The target is a winged helix-turn-helix domain-containing protein from Vibrio, and the sequence used here may be just one domain of it. The site is a patch of strands and loops with hydrophobic side chains bordered by charged and polar ones. The binder is a 113-residue nanobody (VHH), numbered sequentially along its chain rather than by an antibody scheme. All structures and outcomes here are computed predictions, not measurements.

Target sequence: PLFRSYITKSFSPRELLARIKTILRRSHVSSSTKLARKIRFGEWQIDTVTRQLIHIPSHAIKQLSGADLTLLSLFVSNSESILSRDDIAREIWGREADPLERGIDVQISRLRHHLEDKDRSLIITVRNKGYMLTTQAQYE

Starting binder: EVQLVESGGGVVQPGGSLRLSCVASRISLSENNMAWYRQTPGNQRDWLATILDTGGTRYADSVKGRFTVSRDNAKNTVYLQMNSLRPEDTALYYCRDLDDDYWGQGTLVTVSS

Modelled complex:
Amino acid sequence: PLFRSYITKSFSPRELLARIKTILRRSHVSSSTKLARKIRFGEWQIDTVTRQLIHIPSHAIKQLSGADLTLLSLFVSNSESILSRDDIAREIWGREADPLERGIDVQISRLRHHLEDKDRSLIITVRNKGYMLTTQAQYE
Amino acid sequence: EVQLVESGGGVVQPGGSLRLSCVASRISLSENNMAWYRQTPGNQRDWLATILDTGGTRYADSVKGRFTVSRDNAKNTVYLQMNSLRPEDTALYYCRDLDDDYWGQGTLVTVSS
């Protein structure tokens, strides 16, 4: 089977993220009838127009900071793929991660908190490599 | 070379059960995050379940309550117990080592009346 080529071979994290950013940008511009779609992953949904995180079972709404939304968008656009600390740092801070810096780990911890991911099973840590969102994203 | 080998697939009636096994050689699964996926022809593969190195588990909504992932580190094996099977569960099932990105060859599950 060739399913690996469908998921990981053709896209760098940056290319996939650029596509997601384009969709999100169009959603903010489009206050008309043609709105960008919601993105579902696990029990959560991002409303790309309102920039809200919605817990589907409870309908609870959380407003994310710009940084938290940026990080979440990076994971969603690269679901099921490992994102290195450098990948994350480039997206959030525009630079590669300092090896001694723990700021990325703090950002991940904050995102996990918003996603109620206490057991770290939604965004997993891959030792010595980075982090991964383990669920698929569904674009509606 | 590192290998993940799935087994336990087969033909089963709707409502039936199957237990899939994923045995690793030349790597230890005890410290790795593992997952199960499935794929139907012409579609992207779907994530089904994850079992963490710590033992925590997570499931896709489509299988929650029906499928259970577990591991036996002494046997270097991860299992997927599938209950209450439906025709739409017919697929090729894969295990994956998330840490090192190894995939098995797949085992076919067919659910038909």

The starting nanobody meets the site with all three CDRs and part of its framework. In CDR1, Asn33 lies against the target's Ile124 and hydrogen-bonds to the backbone of Thr125. CDR2 covers the target's Ser121 and Leu122, while CDR3 reaches Val126, Lys129 and Met132. From the framework, Tyr37, Arg45, Trp47 and Lys64 meet the target's Glu80, Gln136, Thr135 and Glu43, respectively. Each candidate adds one mutation to the current lead, which at first is this starting design.

The first candidate carries D101N, at a CDR3 aspartate that makes no lasting contact with the target. For this binder, the mutation is predicted to help binding, and it is carried forward. Asn101 makes no lasting contact either, so the contacts do not explain the gain. Removing a negative charge from a run of three aspartates may ease repulsion within the loop.

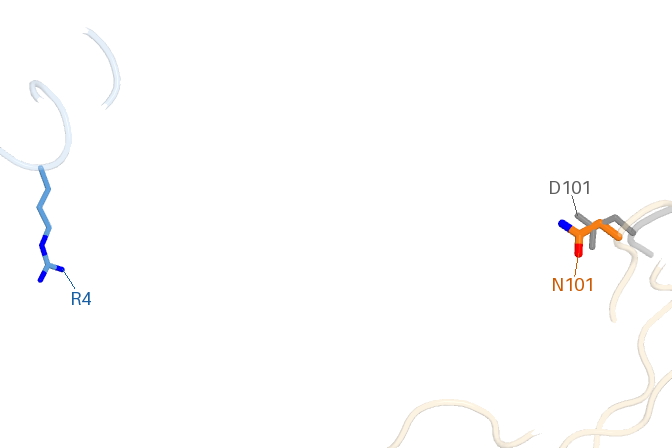
D101N is shown near the target's Arg4, with the old side chain in gray, the new one in orange and the target's residues in blue. Dashes in these pictures mark polar contacts in a single prediction; a bond that most other predictions lack is treated as absent in the text.

L52F changes a CDR2 leucine that rests against the target's Ser121 and Ile124. Where this mutation is made, predicted affinity falls sharply, and the current lead keeps Leu52. The variant has no reliable placement on the target, so no new contacts can be described. Phenylalanine is hydrophobic like leucine, but its rigid ring probably needs more room than this spot offers.

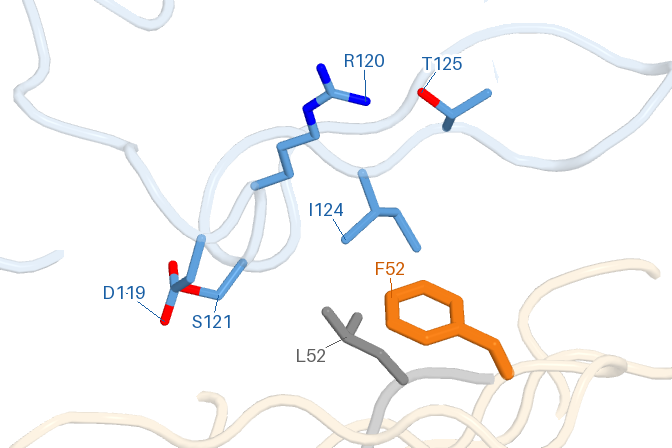
L52F is shown with the target's Asp119, Arg120, Ser121, Ile124 and Thr125.

R96H replaces the CDR3 arginine that hydrogen-bonds to the backbone of the target's Glu80. Swapping in histidine is expected to leave a much weaker binder, so Arg96 stays. No dependable complex emerges. Histidine is shorter and mostly uncharged, so it may fail to reach that backbone and would do less to complement the nearby acid.

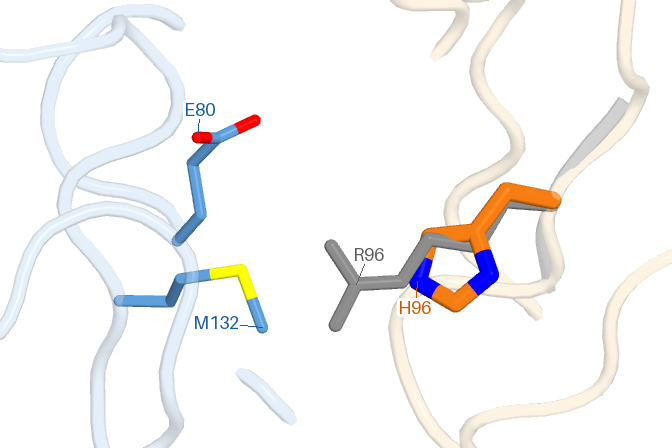
R96H, laid onto the earlier design's pose, is shown with the target's Glu80 and Met132.

Further along CDR3, L98D alters the leucine that sits against the target's Ile124 and Met132. The modelled interaction loses a great deal of strength against the current lead, and the mutation is dropped. How the variant would sit is uncertain. The likely problem is a carboxylate facing two nonpolar side chains, where it would give up water and find no polar partner in return.

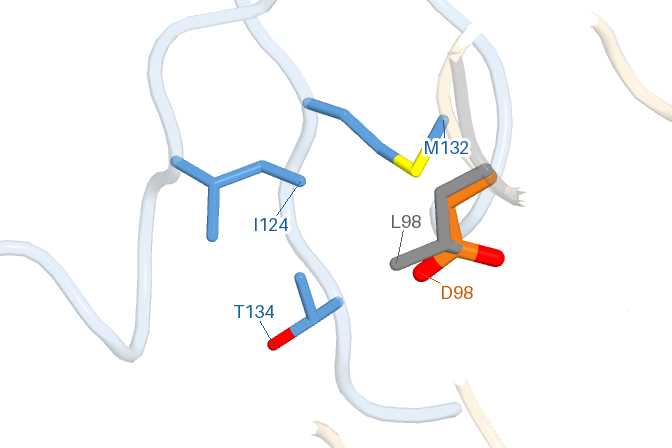
L98D, laid onto the earlier design's pose, is shown with the target's Ile124, Met132 and Thr134.

R58F falls in CDR2. In the current lead, Arg58 forms a salt bridge with the target's Asp117, hydrogen-bonds to Ser121, and lies along Ser121 and Leu122. Grafting in phenylalanine greatly loosens the predicted grip, and the arginine is kept. The variant finds no convincing binding position. A phenyl ring might imitate the nonpolar stem of arginine, but it supplies neither the charge nor the hydrogen-bond donors of its tip.

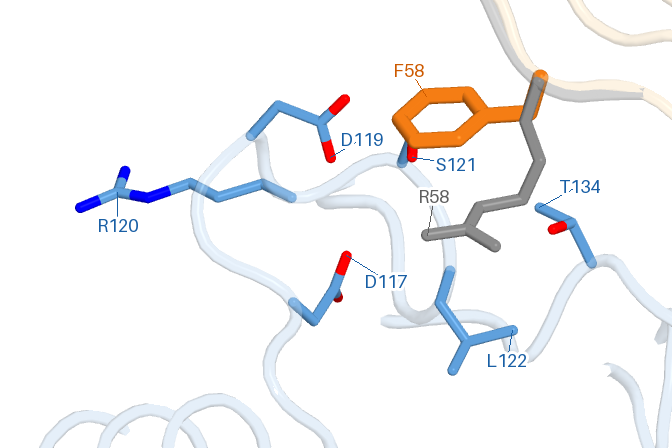
R58F, laid onto the earlier design's pose, is shown with the target's Asp117, Asp119, Arg120, Ser121, Leu122 and Thr134.

D99N changes a CDR3 aspartate that touches the target's Val126 and makes a backbone hydrogen bond with Lys129. For this binder, the mutation is computed to help binding, and the current lead now carries D101N+D99N. Asn99 keeps the same contacts, while elsewhere the binder's Arg58 loses its salt bridge to the target's Asp117, so the gain does not come from added contacts. A neutral amide of the same shape may simply be easier to hold against a valine, and a backbone hydrogen bond needs no side-chain charge.

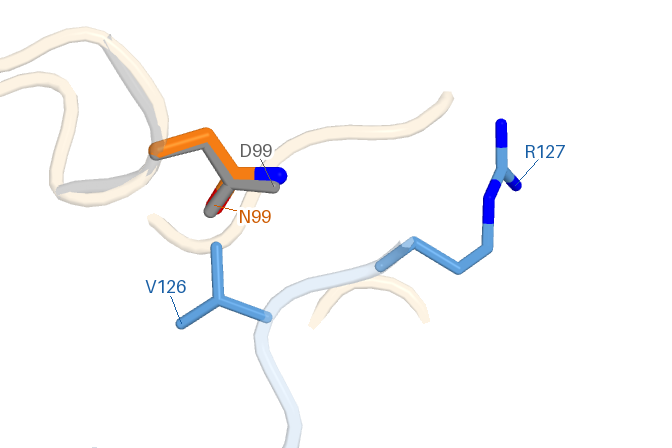
D99N is shown with the target's Val126 and Arg127, with the old binder laid onto the new pose.

R58H changes the CDR2 arginine, which at this stage hydrogen-bonds to the target's Ser121 and contacts both it and Leu122. With histidine here, modelled affinity drops steeply, and the current lead is unchanged. The complex is too uncertain to read contacts from. Histidine can form hydrogen bonds, but it probably lacks the reach and steady positive charge that suit this acidic loop.

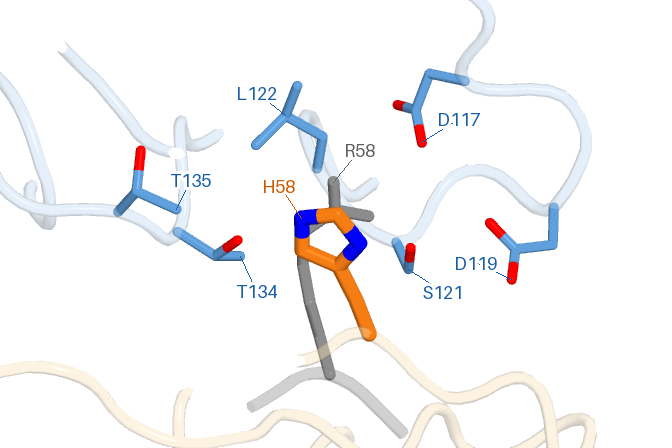
R58H is shown with the target's Asp117, Asp119, Ser121, Leu122, Thr134 and Thr135.

In CDR1, E31D shortens a glutamate that lies against the target's Arg127 and forms a salt bridge with it. Swapping in aspartate is predicted to leave about an equally good binder, and the current lead retains Glu31. Asp31 preserves both the close contact and the salt bridge. The long, flexible target arginine can presumably adjust to an acid that is one carbon shorter.

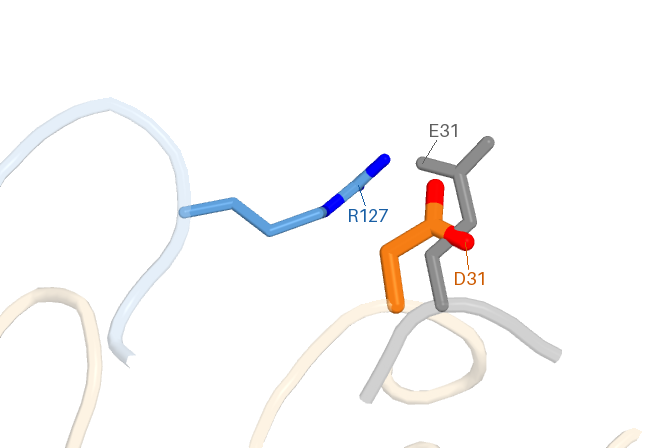
E31D is shown with the target's Arg127.

R58Y puts tyrosine in place of the binder arginine that contacts the target's Ser121 and Leu122 and hydrogen-bonds to the serine. The predicted interaction is far weaker than that of the current lead, and the mutation is not adopted. No trustworthy arrangement of the two proteins is found. Adding a hydroxyl to the ring seems no substitute for a flexible, positively charged side chain.

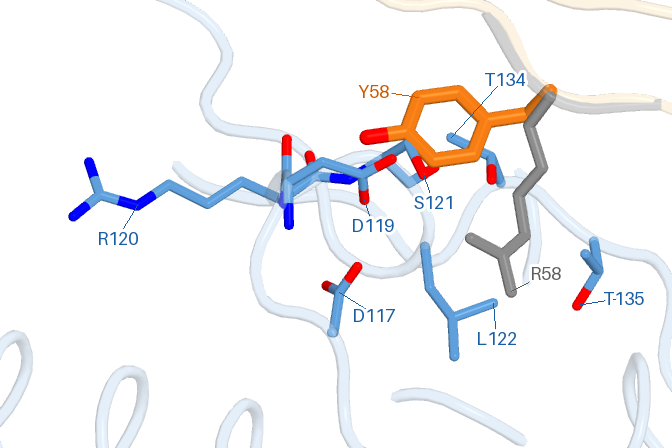
R58Y, laid onto the earlier design's pose, is shown with the target's Asp117, Asp119, Arg120, Ser121, Leu122, Thr134 and Thr135.

L29V alters a CDR1 leucine that has no persistent contact with the target. Grafting it onto the current lead loosens the computed grip, so Leu29 remains. Val29 makes no persistent contact either, but the binder's Glu31 loses its contact and salt bridge with the target's Arg127. This suggests that the leucine supports the shape of CDR1, and that a shorter, branched residue lets the acid drift from its partner.

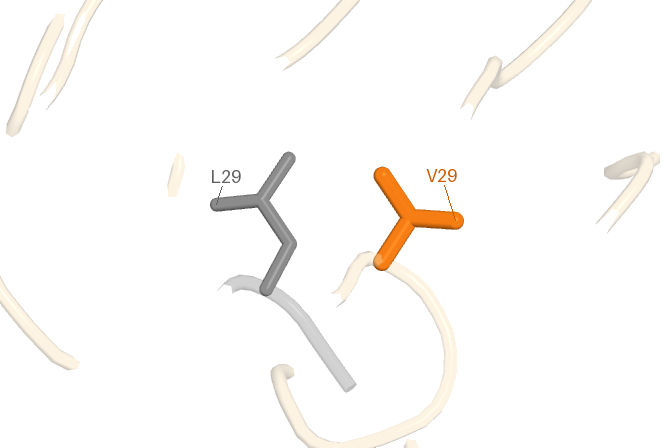
L29V is shown alone, as no target residue is close enough to be drawn.

E31Y replaces that same CDR1 glutamate, the partner of the target's Arg127. For this binder, tyrosine is predicted to hinder binding severely, and it is discarded. The variant cannot be placed with any certainty. Tyrosine can stack against arginine in other settings, but since glutamate and aspartate both serve here, the negative charge is probably what matters.

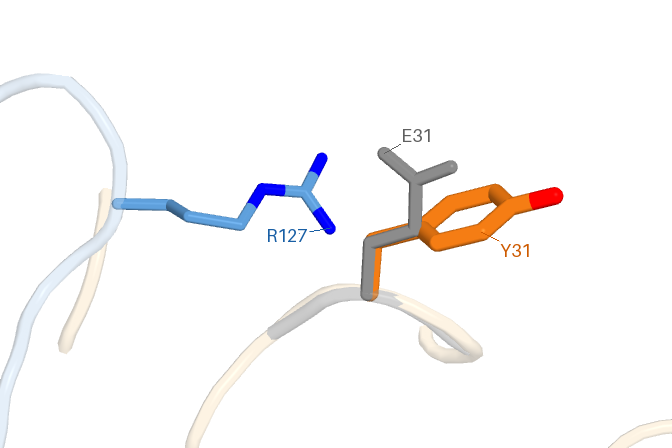
E31Y, laid onto the earlier design's pose, is shown with the target's Arg127.

L52T changes the CDR2 leucine lying against the target's Ser121 and Ile124. Where threonine is introduced, predicted affinity climbs markedly, and the current lead becomes D101N+D99N+L52T. Thr52 touches Ser121 but not Ile124, and the nanobody shifts on the target. The binder's Trp47 and Thr50 now both meet the target's Thr134, with Thr50 also hydrogen-bonding to it. The smaller side chain probably lets the binder settle into a better fit, giving up a local contact for new ones elsewhere.

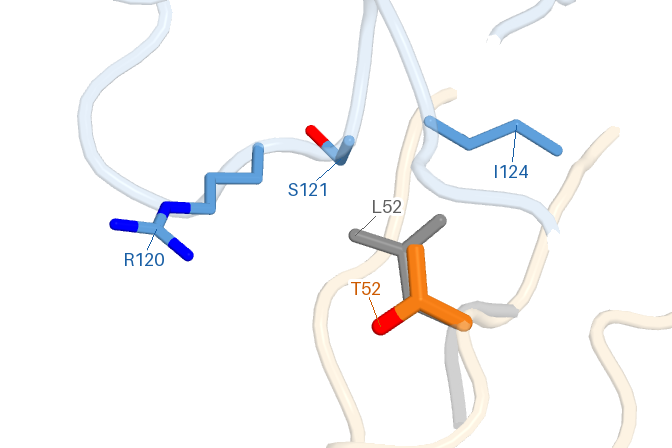
L52T is shown with the target's Arg120, Ser121 and Ile124, with the old binder laid onto the new pose.

R58Y is now tested in this shifted setting, where the binder's Arg58 forms salt bridges with the target's Asp117 and Asp119 while keeping its contacts with Ser121 and Leu122. Swapping in tyrosine is again expected to leave a far weaker binder, and Arg58 is retained. The variant still has no well-defined position on the target. A neutral ring cannot pair with those aspartates, and the similar result in both settings suggests a lasting preference for arginine.

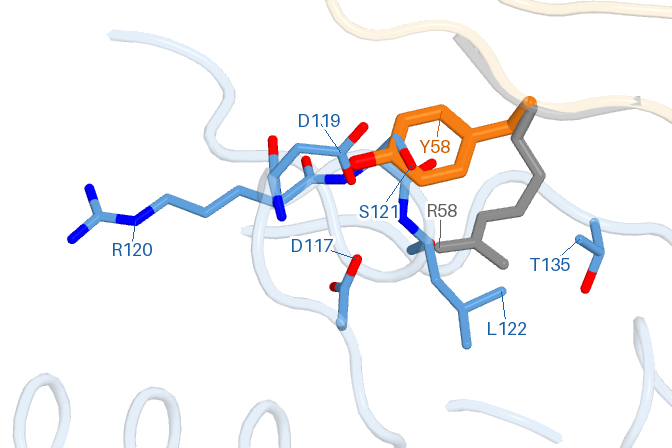
R58Y, laid onto the earlier design's pose, is shown with the target's Asp117, Asp119, Arg120, Ser121, Leu122 and Thr135.

T52K lengthens the CDR2 residue that now touches only the target's Ser121. The computed interaction loses much of its strength against the current lead, which keeps Thr52. Lys52 contacts Ser121 and Ile124 and hydrogen-bonds to the backbone of Asp119, and the binder's Asp53 gains a salt bridge with the target's Arg127. However, the nanobody moves again: its Thr50 parts from Thr134, and its Arg58 loses the salt bridge with Asp119. A long side chain here seems to win nearby contacts at the expense of the overall fit.

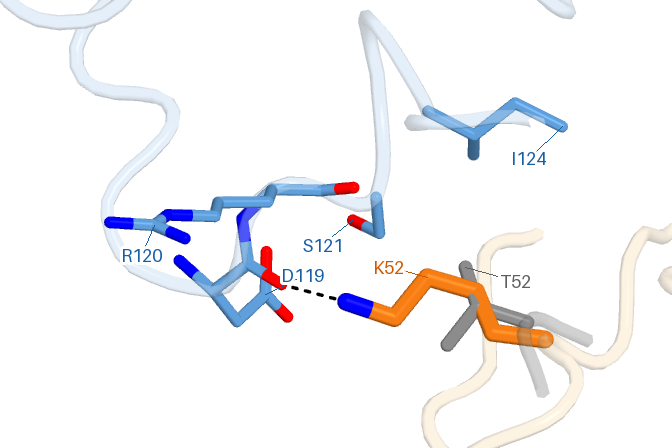
T52K is shown with the target's Asp119, Arg120, Ser121 and Ile124.

L98T changes the CDR3 leucine that spans the target's Ile124 and Met132. Grafting it onto the current lead loosens the modelled grip, and Leu98 is kept. Thr98 still touches Met132 but no longer reaches Ile124. Being shorter and partly polar, threonine probably covers this hydrophobic patch less well than leucine, though without the burden of aspartate's charge.

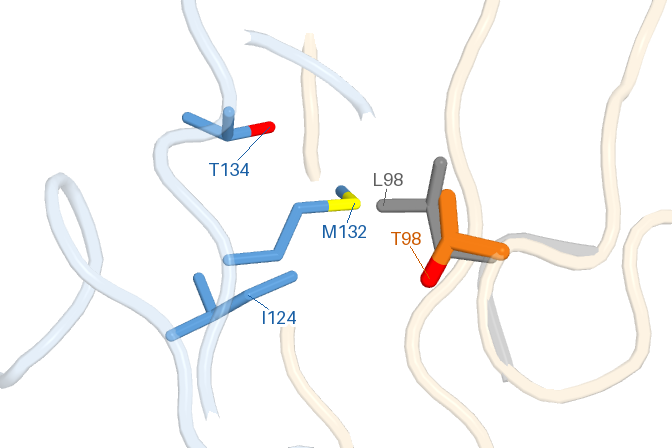
L98T is shown with the target's Ile124, Met132 and Thr134.

The best design overall is L52T+D99N+D101N. It is predicted to bind far better than the starting nanobody, and its modelled interface is a confident one.

Final binder: EVQLVESGGGVVQPGGSLRLSCVASRISLSENNMAWYRQTPGNQRDWLATITDTGGTRYADSVKGRFTVSRDNAKNTVYLQMNSLRPEDTALYYCRDLNDNYWGQGTLVTVSS

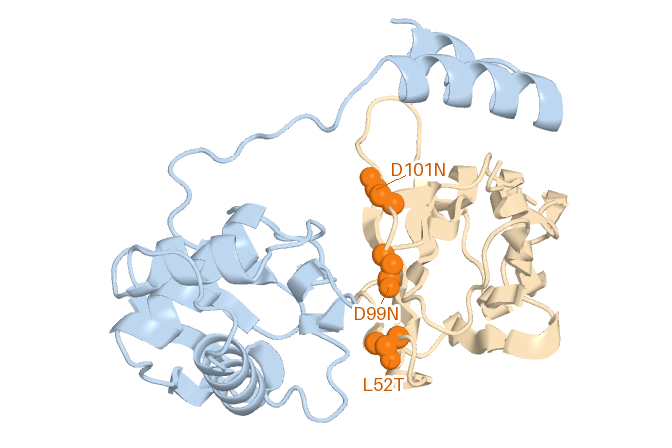
The whole final complex is shown with the target in pale blue, the binder in pale orange and the side chains that differ from the start as orange spheres.

Against this target, the predictions favor a binder that covers the hydrophobic patch and matches the polar groups around it. Binder position 98 is best served by leucine against the target's Ile124 and Met132, with threonine costly and aspartate far more so. Position 58 calls for arginine facing Asp117, Asp119 and Ser121, and none of the rings tried replaces it. Position 96 prefers arginine to histidine for the backbone of Glu80. Position 31 wants an acid of either length opposite Arg127, apparently supported by the binder's Leu29.

At binder position 52, the predictions favor a small threonine, which accompanies new contacts from Trp47 and Thr50 to the target's Thr134. Phenylalanine and lysine are best avoided there. In CDR3, neutral asparagine is preferred to aspartate at positions 99 and 101, but this does not argue for removing every acid, since Asp100 forms a salt bridge with the target's Lys129. That residue, Asn33 and the framework contacts remain in the final interface without having been varied, so how much each contributes is unknown.